# A minibinder against a Ureaplasma MG284/MPN403 family protein

Target sequence: MPVITPKVAQIRTIFQEYKKARHQLKALDIINEYSPSIATNVTQSIKWSKTLVEYTQIILNNMSREGSEILTHLYINEFQAKQLNYSPSSFYVKHKKAVDEFISLLNIYPSFAEKLFPNTPIIF

Starting binder sequence: SKMKKGKKALKKFKKIIKELSGKLTFEQGGQLFDNFLDVIADIADDDELPQFDDIYLEAVETYEKWLAEFEKAAQ

The site combines the target's N-terminal stretch, Val3 to Lys7, with loop residue Ser87 and a helix spanning Pro88 to Asp100. The binder faces it with helices 2 and 3. All structures and outcomes here come from computation rather than experiment. Edits always refer to binder residues, and each step starts from the running best, initially the starting design.

## The edges of the interface

Step 1 makes Gln51→Lys/Glu58→Asp, at helix 3 positions with no steady target contact. Once these edits are made, the predicted interaction is preserved. Neither new side chain engages the target, which probably explains the tolerance, and the starting design is kept.

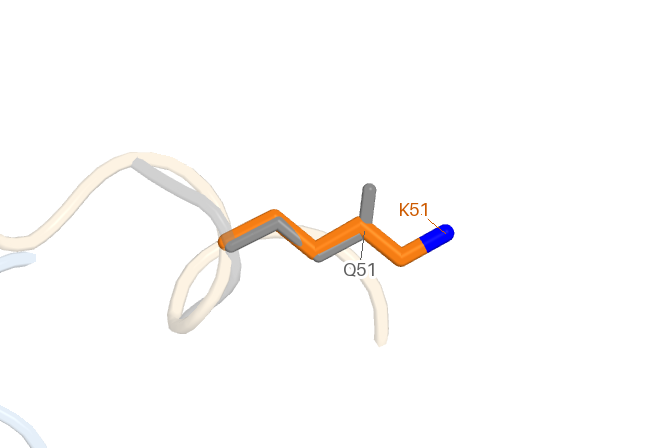
Gln51→Lys, with no target residue near enough to draw; close-ups show old side chains gray, new ones orange and target residues blue. In every panel, a dashed line is a polar contact in that particular model; only those that persist from model to model count as bonds in the text.

Step 2, Glu27→Tyr/Gly30→Tyr, alters helix 2 residues that graze target Pro6 and, for Gly30, Thr5. The predicted binding outlook is strongly negative. Tyr27 reaches target Ile123 and Tyr30 meets Thr5 and Pro6, but binder Phe26 loses Thr5. Two large rings may crowd this edge.

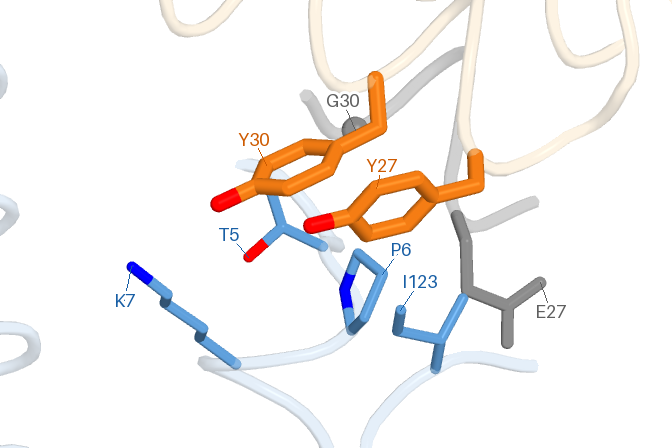
Glu27→Tyr/Gly30→Tyr with target Thr5, Pro6, Lys7 and Ile123.

## Along the target helix

Step 3 is Leu37→Tyr/Glu64→Leu. Leu37, in helix 2, lies against target Tyr92 and Lys96, while Glu64, in helix 3, brushes Val3. Following these edits, the target is expected to be bound less well. Tyr37 hydrogen-bonds to target Ser89 but leaves Lys96, and binder Ala41 loses target Val93. Leu64 makes no steady contact. The ring may be too bulky.

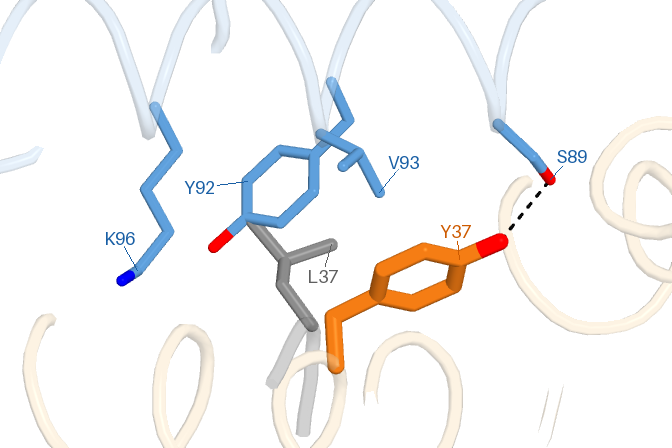
Leu37→Tyr with target Ser89, Tyr92, Val93 and Lys96.

Step 4 makes Asp46→Ser/Asp53→Glu in helix 3. Asp46 forms a salt bridge with target Lys94, and Asp53 hydrogen-bonds to Ser87 and Ser89, including the Ser89 backbone. In predicted binding, the variant is far inferior to the running best. The salt bridge disappears and Glu53 retains only packing against target Pro88. Either loss could be responsible.

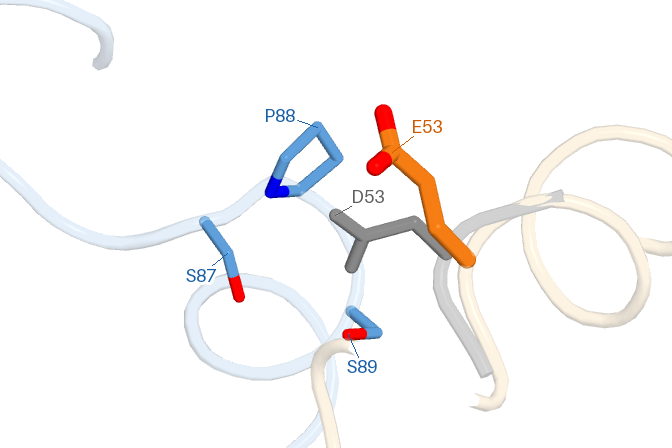
Asp53→Glu with target Ser87, Pro88 and Ser89.

Step 5, Leu49→Met/Glu64→Val, again changes the residue skimming target Val3. Leu49 rests on target Ser90 and Val93, and its backbone hydrogen-bonds to Ser89. Against the running best, this is predicted to be a much poorer binder. No reliable bound arrangement emerges, so contacts cannot explain why.

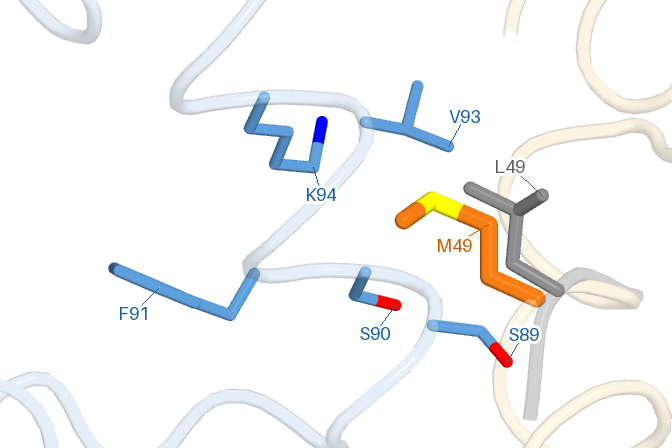
Leu49→Met laid onto the earlier pose, with target Ser89, Ser90, Phe91, Val93 and Lys94.

Step 6 pairs Asp34→Lys/Leu49→Gln, replacing residues that lie on target Lys96 and on Ser90 and Val93, respectively. In short, the prediction is much worse. The binder's placement is again uncertain. A positive charge beside target Lys96 and a polar amide against Val93 are both plausible liabilities.

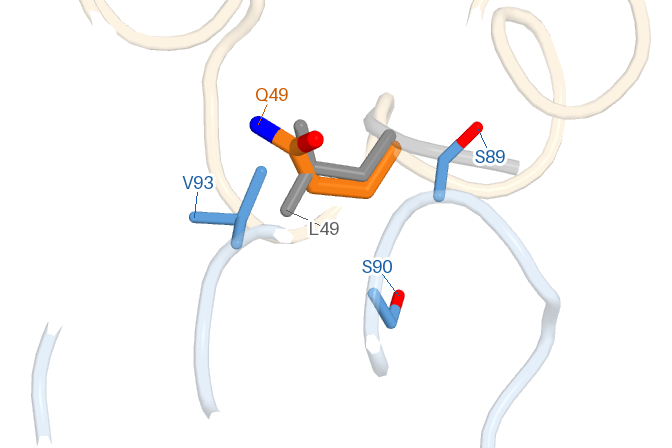
Leu49→Gln laid onto the earlier pose, with target Ser89, Ser90 and Val93.

Step 7 is Leu37→Ala/Asp46→Glu, changing the leucine on target Tyr92 and Lys96 and the acid paired with Lys94. With these edits, the modelled interaction is strengthened, and this becomes the running best. Ala37 touches only Lys96. Glu46 keeps the salt bridge and adds packing against Lys94, although it approaches the like-charged target Glu66. Extra reach at 46 or less crowding at 37 could account for the gain.

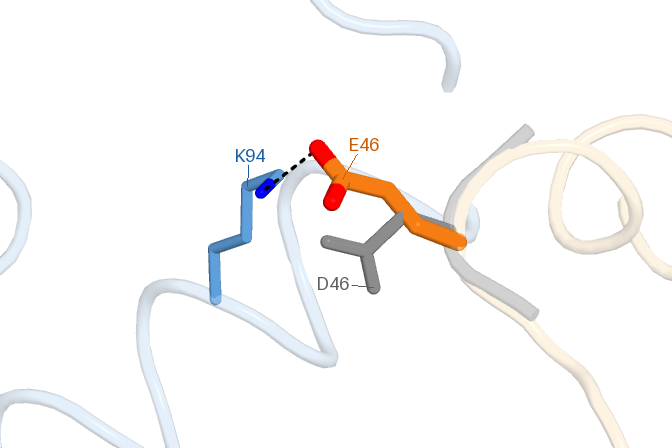
Asp46→Glu with target Lys94.

Step 8, Glu46→Asp/Phe70→Leu, shortens the partner of target Lys94 and changes a residue with no steady contact. The predicted binding outlook is neutral, so the running best stays. Asp46 still forms the salt bridge and Leu70 stays clear of the target. This suggests that Ala37 mattered more than Glu46 in step 7.

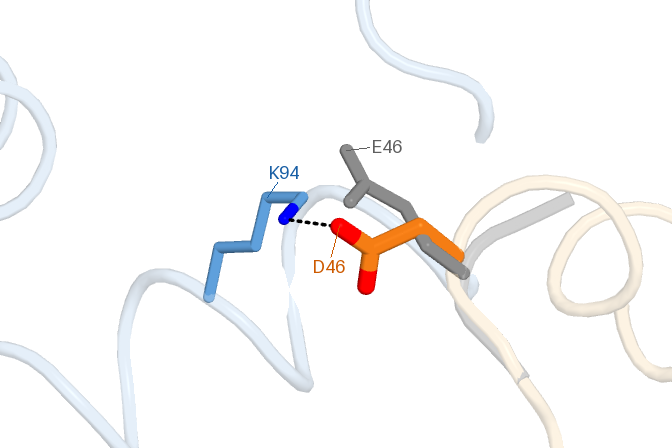
Glu46→Asp with target Lys94.

Step 9 makes Ala37→Leu/Tyr56→Val. Ala37 touches target Lys96, while Tyr56, in helix 3, covers Ser89, Tyr92 and Val93. Following these edits, the target is expected to be bound better, and both are carried forward. Leu37 regains Tyr92, and Val56 keeps Ser89 and Tyr92. Elsewhere, binder Phe26 gains target Ile4, Glu64 gains Val3, and Leu49 recovers its backbone bond to Ser89. Positions 37 and 56 may share limited space, so that shrinking either helps the binder settle.

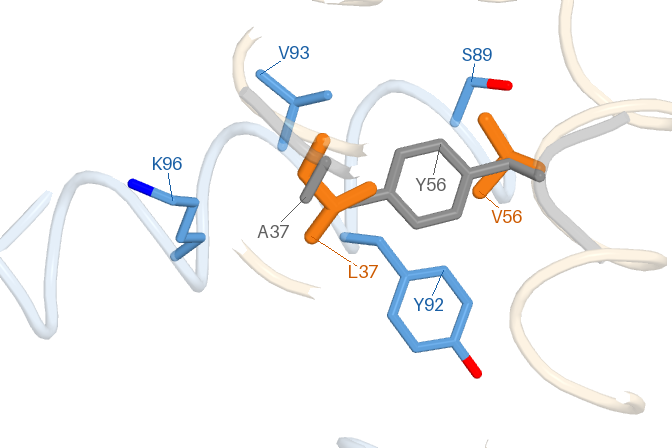
Ala37→Leu/Tyr56→Val with target Ser89, Tyr92, Val93 and Lys96.

Step 10, Leu37→Ala/Leu57→Phe, changes one leucine on target Tyr92 and Lys96 and another on Pro88. In predicted binding, the variant is inferior to the running best. Phe57 still meets Pro88, but Ala37 loses Tyr92 and binder Asp53 loses its bond to target Ser87. With valine at 56, alanine may leave a gap, though Phe57 could also be responsible.

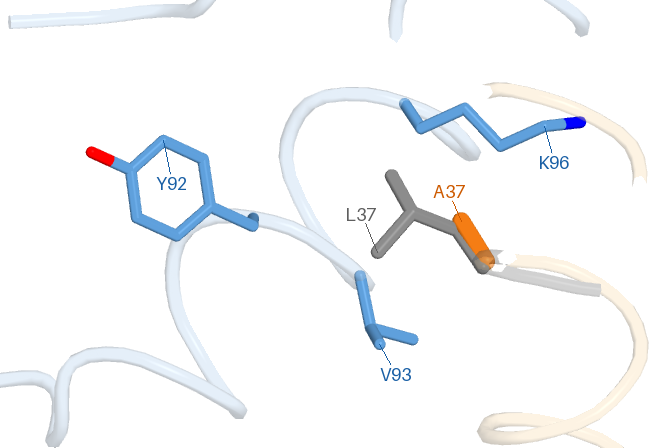
Leu37→Ala with target Tyr92, Val93 and Lys96.

## The charged rim and the N-terminal stretch

Step 11 makes Asp34→Glu/Glu46→Asp, exchanging the acids beside target Lys96 and Lys94. Against the running best, predicted binding is essentially unchanged, and neither edit is kept. Glu34 gains a salt bridge to target Lys7 but approaches Asp100, so attraction and repulsion may cancel. Asp46 still pairs with Lys94.

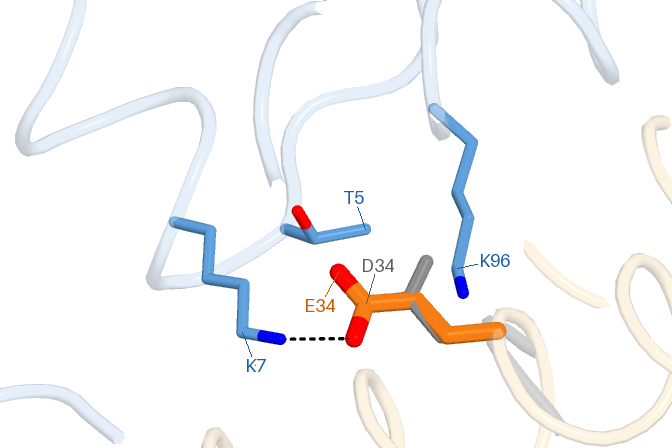
Asp34→Glu with target Thr5, Lys7 and Lys96.

Step 12 is Leu57→Ser/Tyr63→Pro. Leu57 rests on target Pro88, while Tyr63, also in helix 3, lies along Val3, Ile4 and Thr5 and hydrogen-bonds to the Ile4 backbone. In a word, the prediction is worse. Ser57 only grazes Pro88, and Pro63 makes no steady contact. Lost packing probably contributes, and proline may also distort the helix.

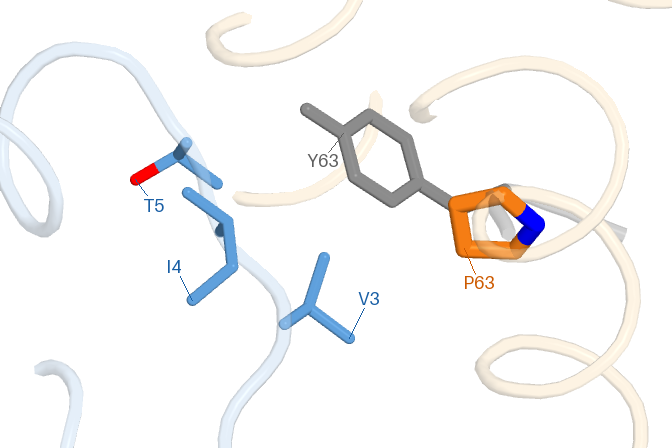
Tyr63→Pro with target Val3, Ile4 and Thr5.

Step 13, Glu46→Asp/Phe52→Tyr, changes the partner of target Lys94 and a residue whose backbone bonds to Ser89. Once these edits are made, the predicted interaction is preserved, and the running best stands. Both contacts survive, presumably because either acid reaches the lysine and a backbone bond needs no particular ring.

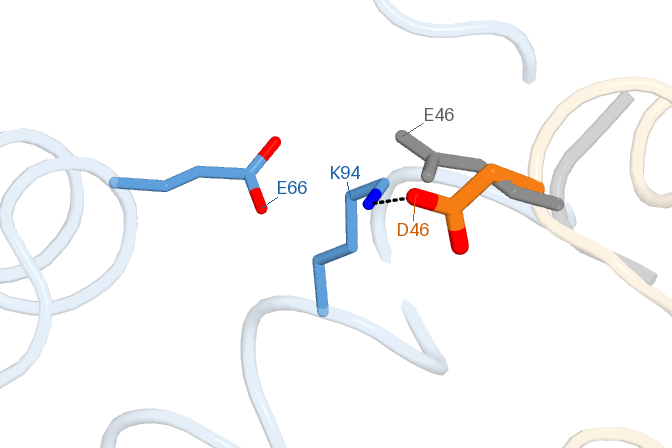
Glu46→Asp with target Glu66 and Lys94.

## Around target Ser89 and Tyr92

Step 14 makes Gln31→Met/Leu37→Tyr. Gln31 has no steady contact, and Leu37 sits on target Tyr92 and Lys96. The predicted binding outlook is negative. Met31 stays off the target and Tyr37 keeps both partners, but binder Val60 loses target Val3. The larger ring may shift the binder.

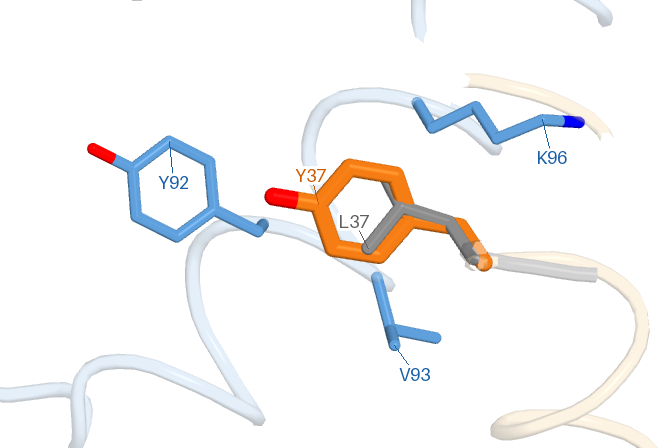
Leu37→Tyr with target Tyr92, Val93 and Lys96.

Step 15, Asp53→His/Glu64→Leu, replaces the acid bonded to target Ser87 and Ser89 and the residue now resting on Val3. Following these edits, the target is expected to be bound far less well. No dependable complex is modelled. Histidine probably cannot reproduce aspartate's hydrogen bonds, although Leu64 may contribute.

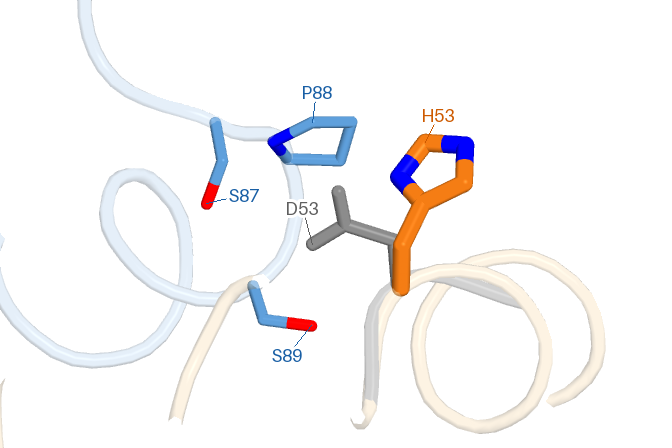
Asp53→His laid onto the earlier pose, with target Ser87, Pro88 and Ser89.

Step 16 is Leu37→Ala/Asp53→Gln, altering the contacts with target Tyr92 and Lys96 and with the two serines. In predicted binding, the variant is far inferior to the running best. Ala37 keeps only Lys96, Gln53 only Pro88, and binder Phe52 loses its bond to target Ser89. The drop exceeds that of step 10, which also had Ala37, pointing toward position 53.

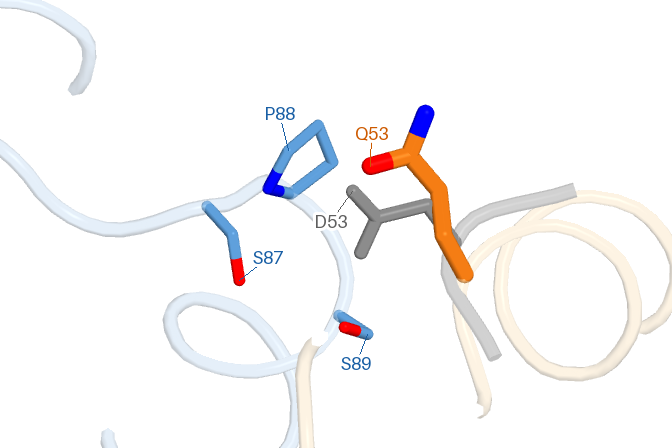
Asp53→Gln with target Ser87, Pro88 and Ser89.

Step 17 makes Phe33→Val/Leu49→Phe. Phe33, in helix 2, touches target Val3, and Leu49 covers Ser90 and Val93. Against the running best, predicted binding is about the same, and the edits are not kept. Val33 merely brushes target Thr5, while Phe49 retains leucine's contacts and adds packing on Ser89. A gain at one position may offset a loss at the other.

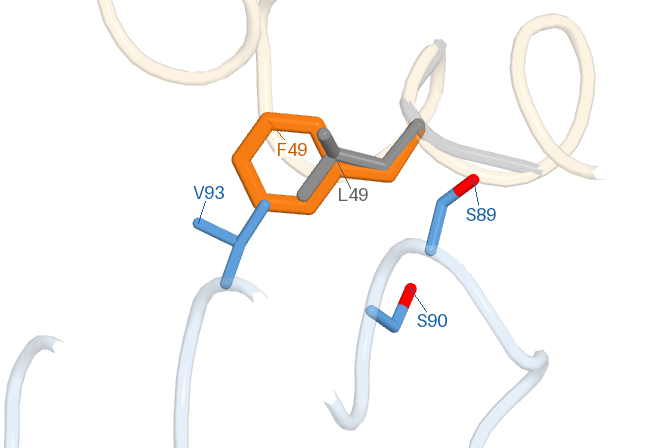
Leu49→Phe with target Ser89, Ser90 and Val93.

Step 18, Asp34→Leu/Asp53→Asn, removes the acids beside target Lys96 and at Ser87 and Ser89. In short, the prediction is much worse. The binder shifts, bringing Leu34 against target Val42, Ser45 and Ile46, and Asn53 faintly against Ile30. Asparagine matches aspartate in size, so charge may matter at 53, though Leu34 could also drive the move.

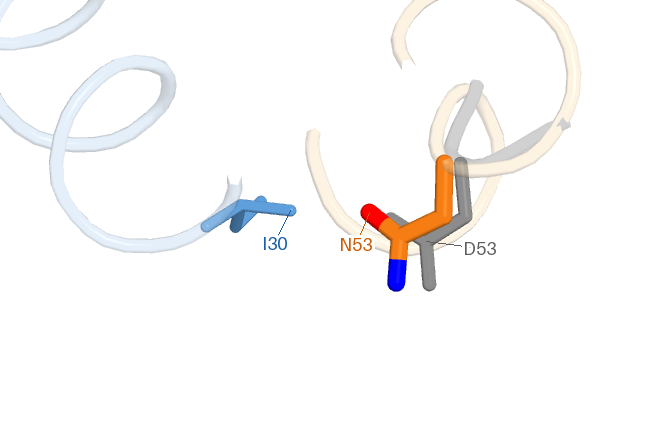
Asp53→Asn near target Ile30, with the old binder laid onto the new pose.

Step 19 makes Leu37→Phe/Val56→Ile. Both old residues touch target Tyr92, with Leu37 also on Lys96 and Val56 on Ser89. With these edits, the modelled interaction is undermined. The new side chains keep those partners, but binder Val60 loses target Val3, as in step 14. Added bulk around Tyr92 is again the likely cause.

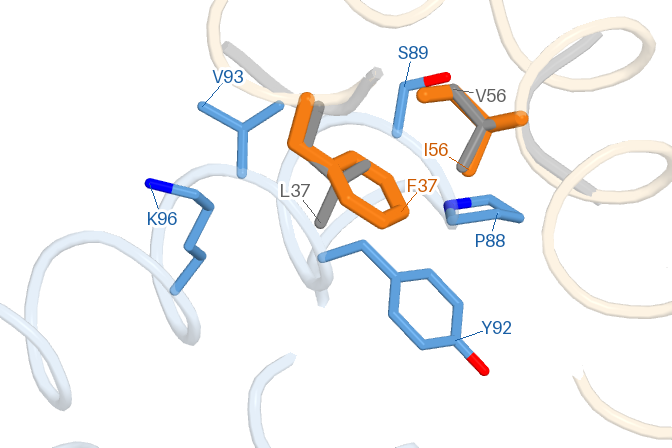
Leu37→Phe/Val56→Ile with target Pro88, Ser89, Tyr92, Val93 and Lys96.

## What the target wants

The best design overall comes from step 9 and differs from the start only by Asp46→Glu/Tyr56→Val. Its interface is modelled with confidence, and it is predicted to bind far better than the starting design.

Final sequence: SKMKKGKKALKKFKKIIKELSGKLTFEQGGQLFDNFLDVIADIADEDELPQFDDIVLEAVETYEKWLAEFEKAAQ

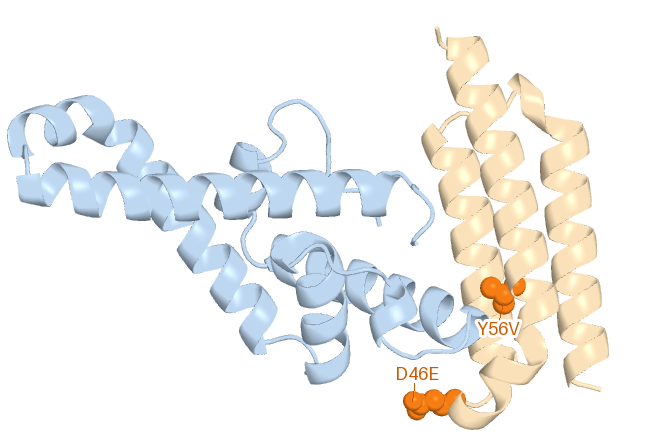
The final complex, with the target pale blue, the binder pale orange and side chains that differ from the start as orange spheres.

The predictions favor aspartate at binder position 53. It meets target Ser87 and Ser89 at the start of a helix, where a short carboxylate is well suited to accept hydrogen bonds. Every variant replacing it fares far worse, although each carries a second edit.

Around target Tyr92, they favor moderate hydrophobic bulk, with Leu37 beside Val56. Position 49 appears to suit leucine, or perhaps phenylalanine, against target Val93. The favored design also keeps Leu57 on target Pro88, and Phe26, Val60 and Tyr63 along the N-terminal stretch. Acids at 34, 38 and 46 complement target Lys96 and Lys94, with either aspartate or glutamate tolerated at 34 and 46.

On the evidence of paired edits, the predictions argue against aromatic rings at 37, tyrosines at both 27 and 30, methionine or glutamine at 49, proline at 63, and loss of the acid at 34.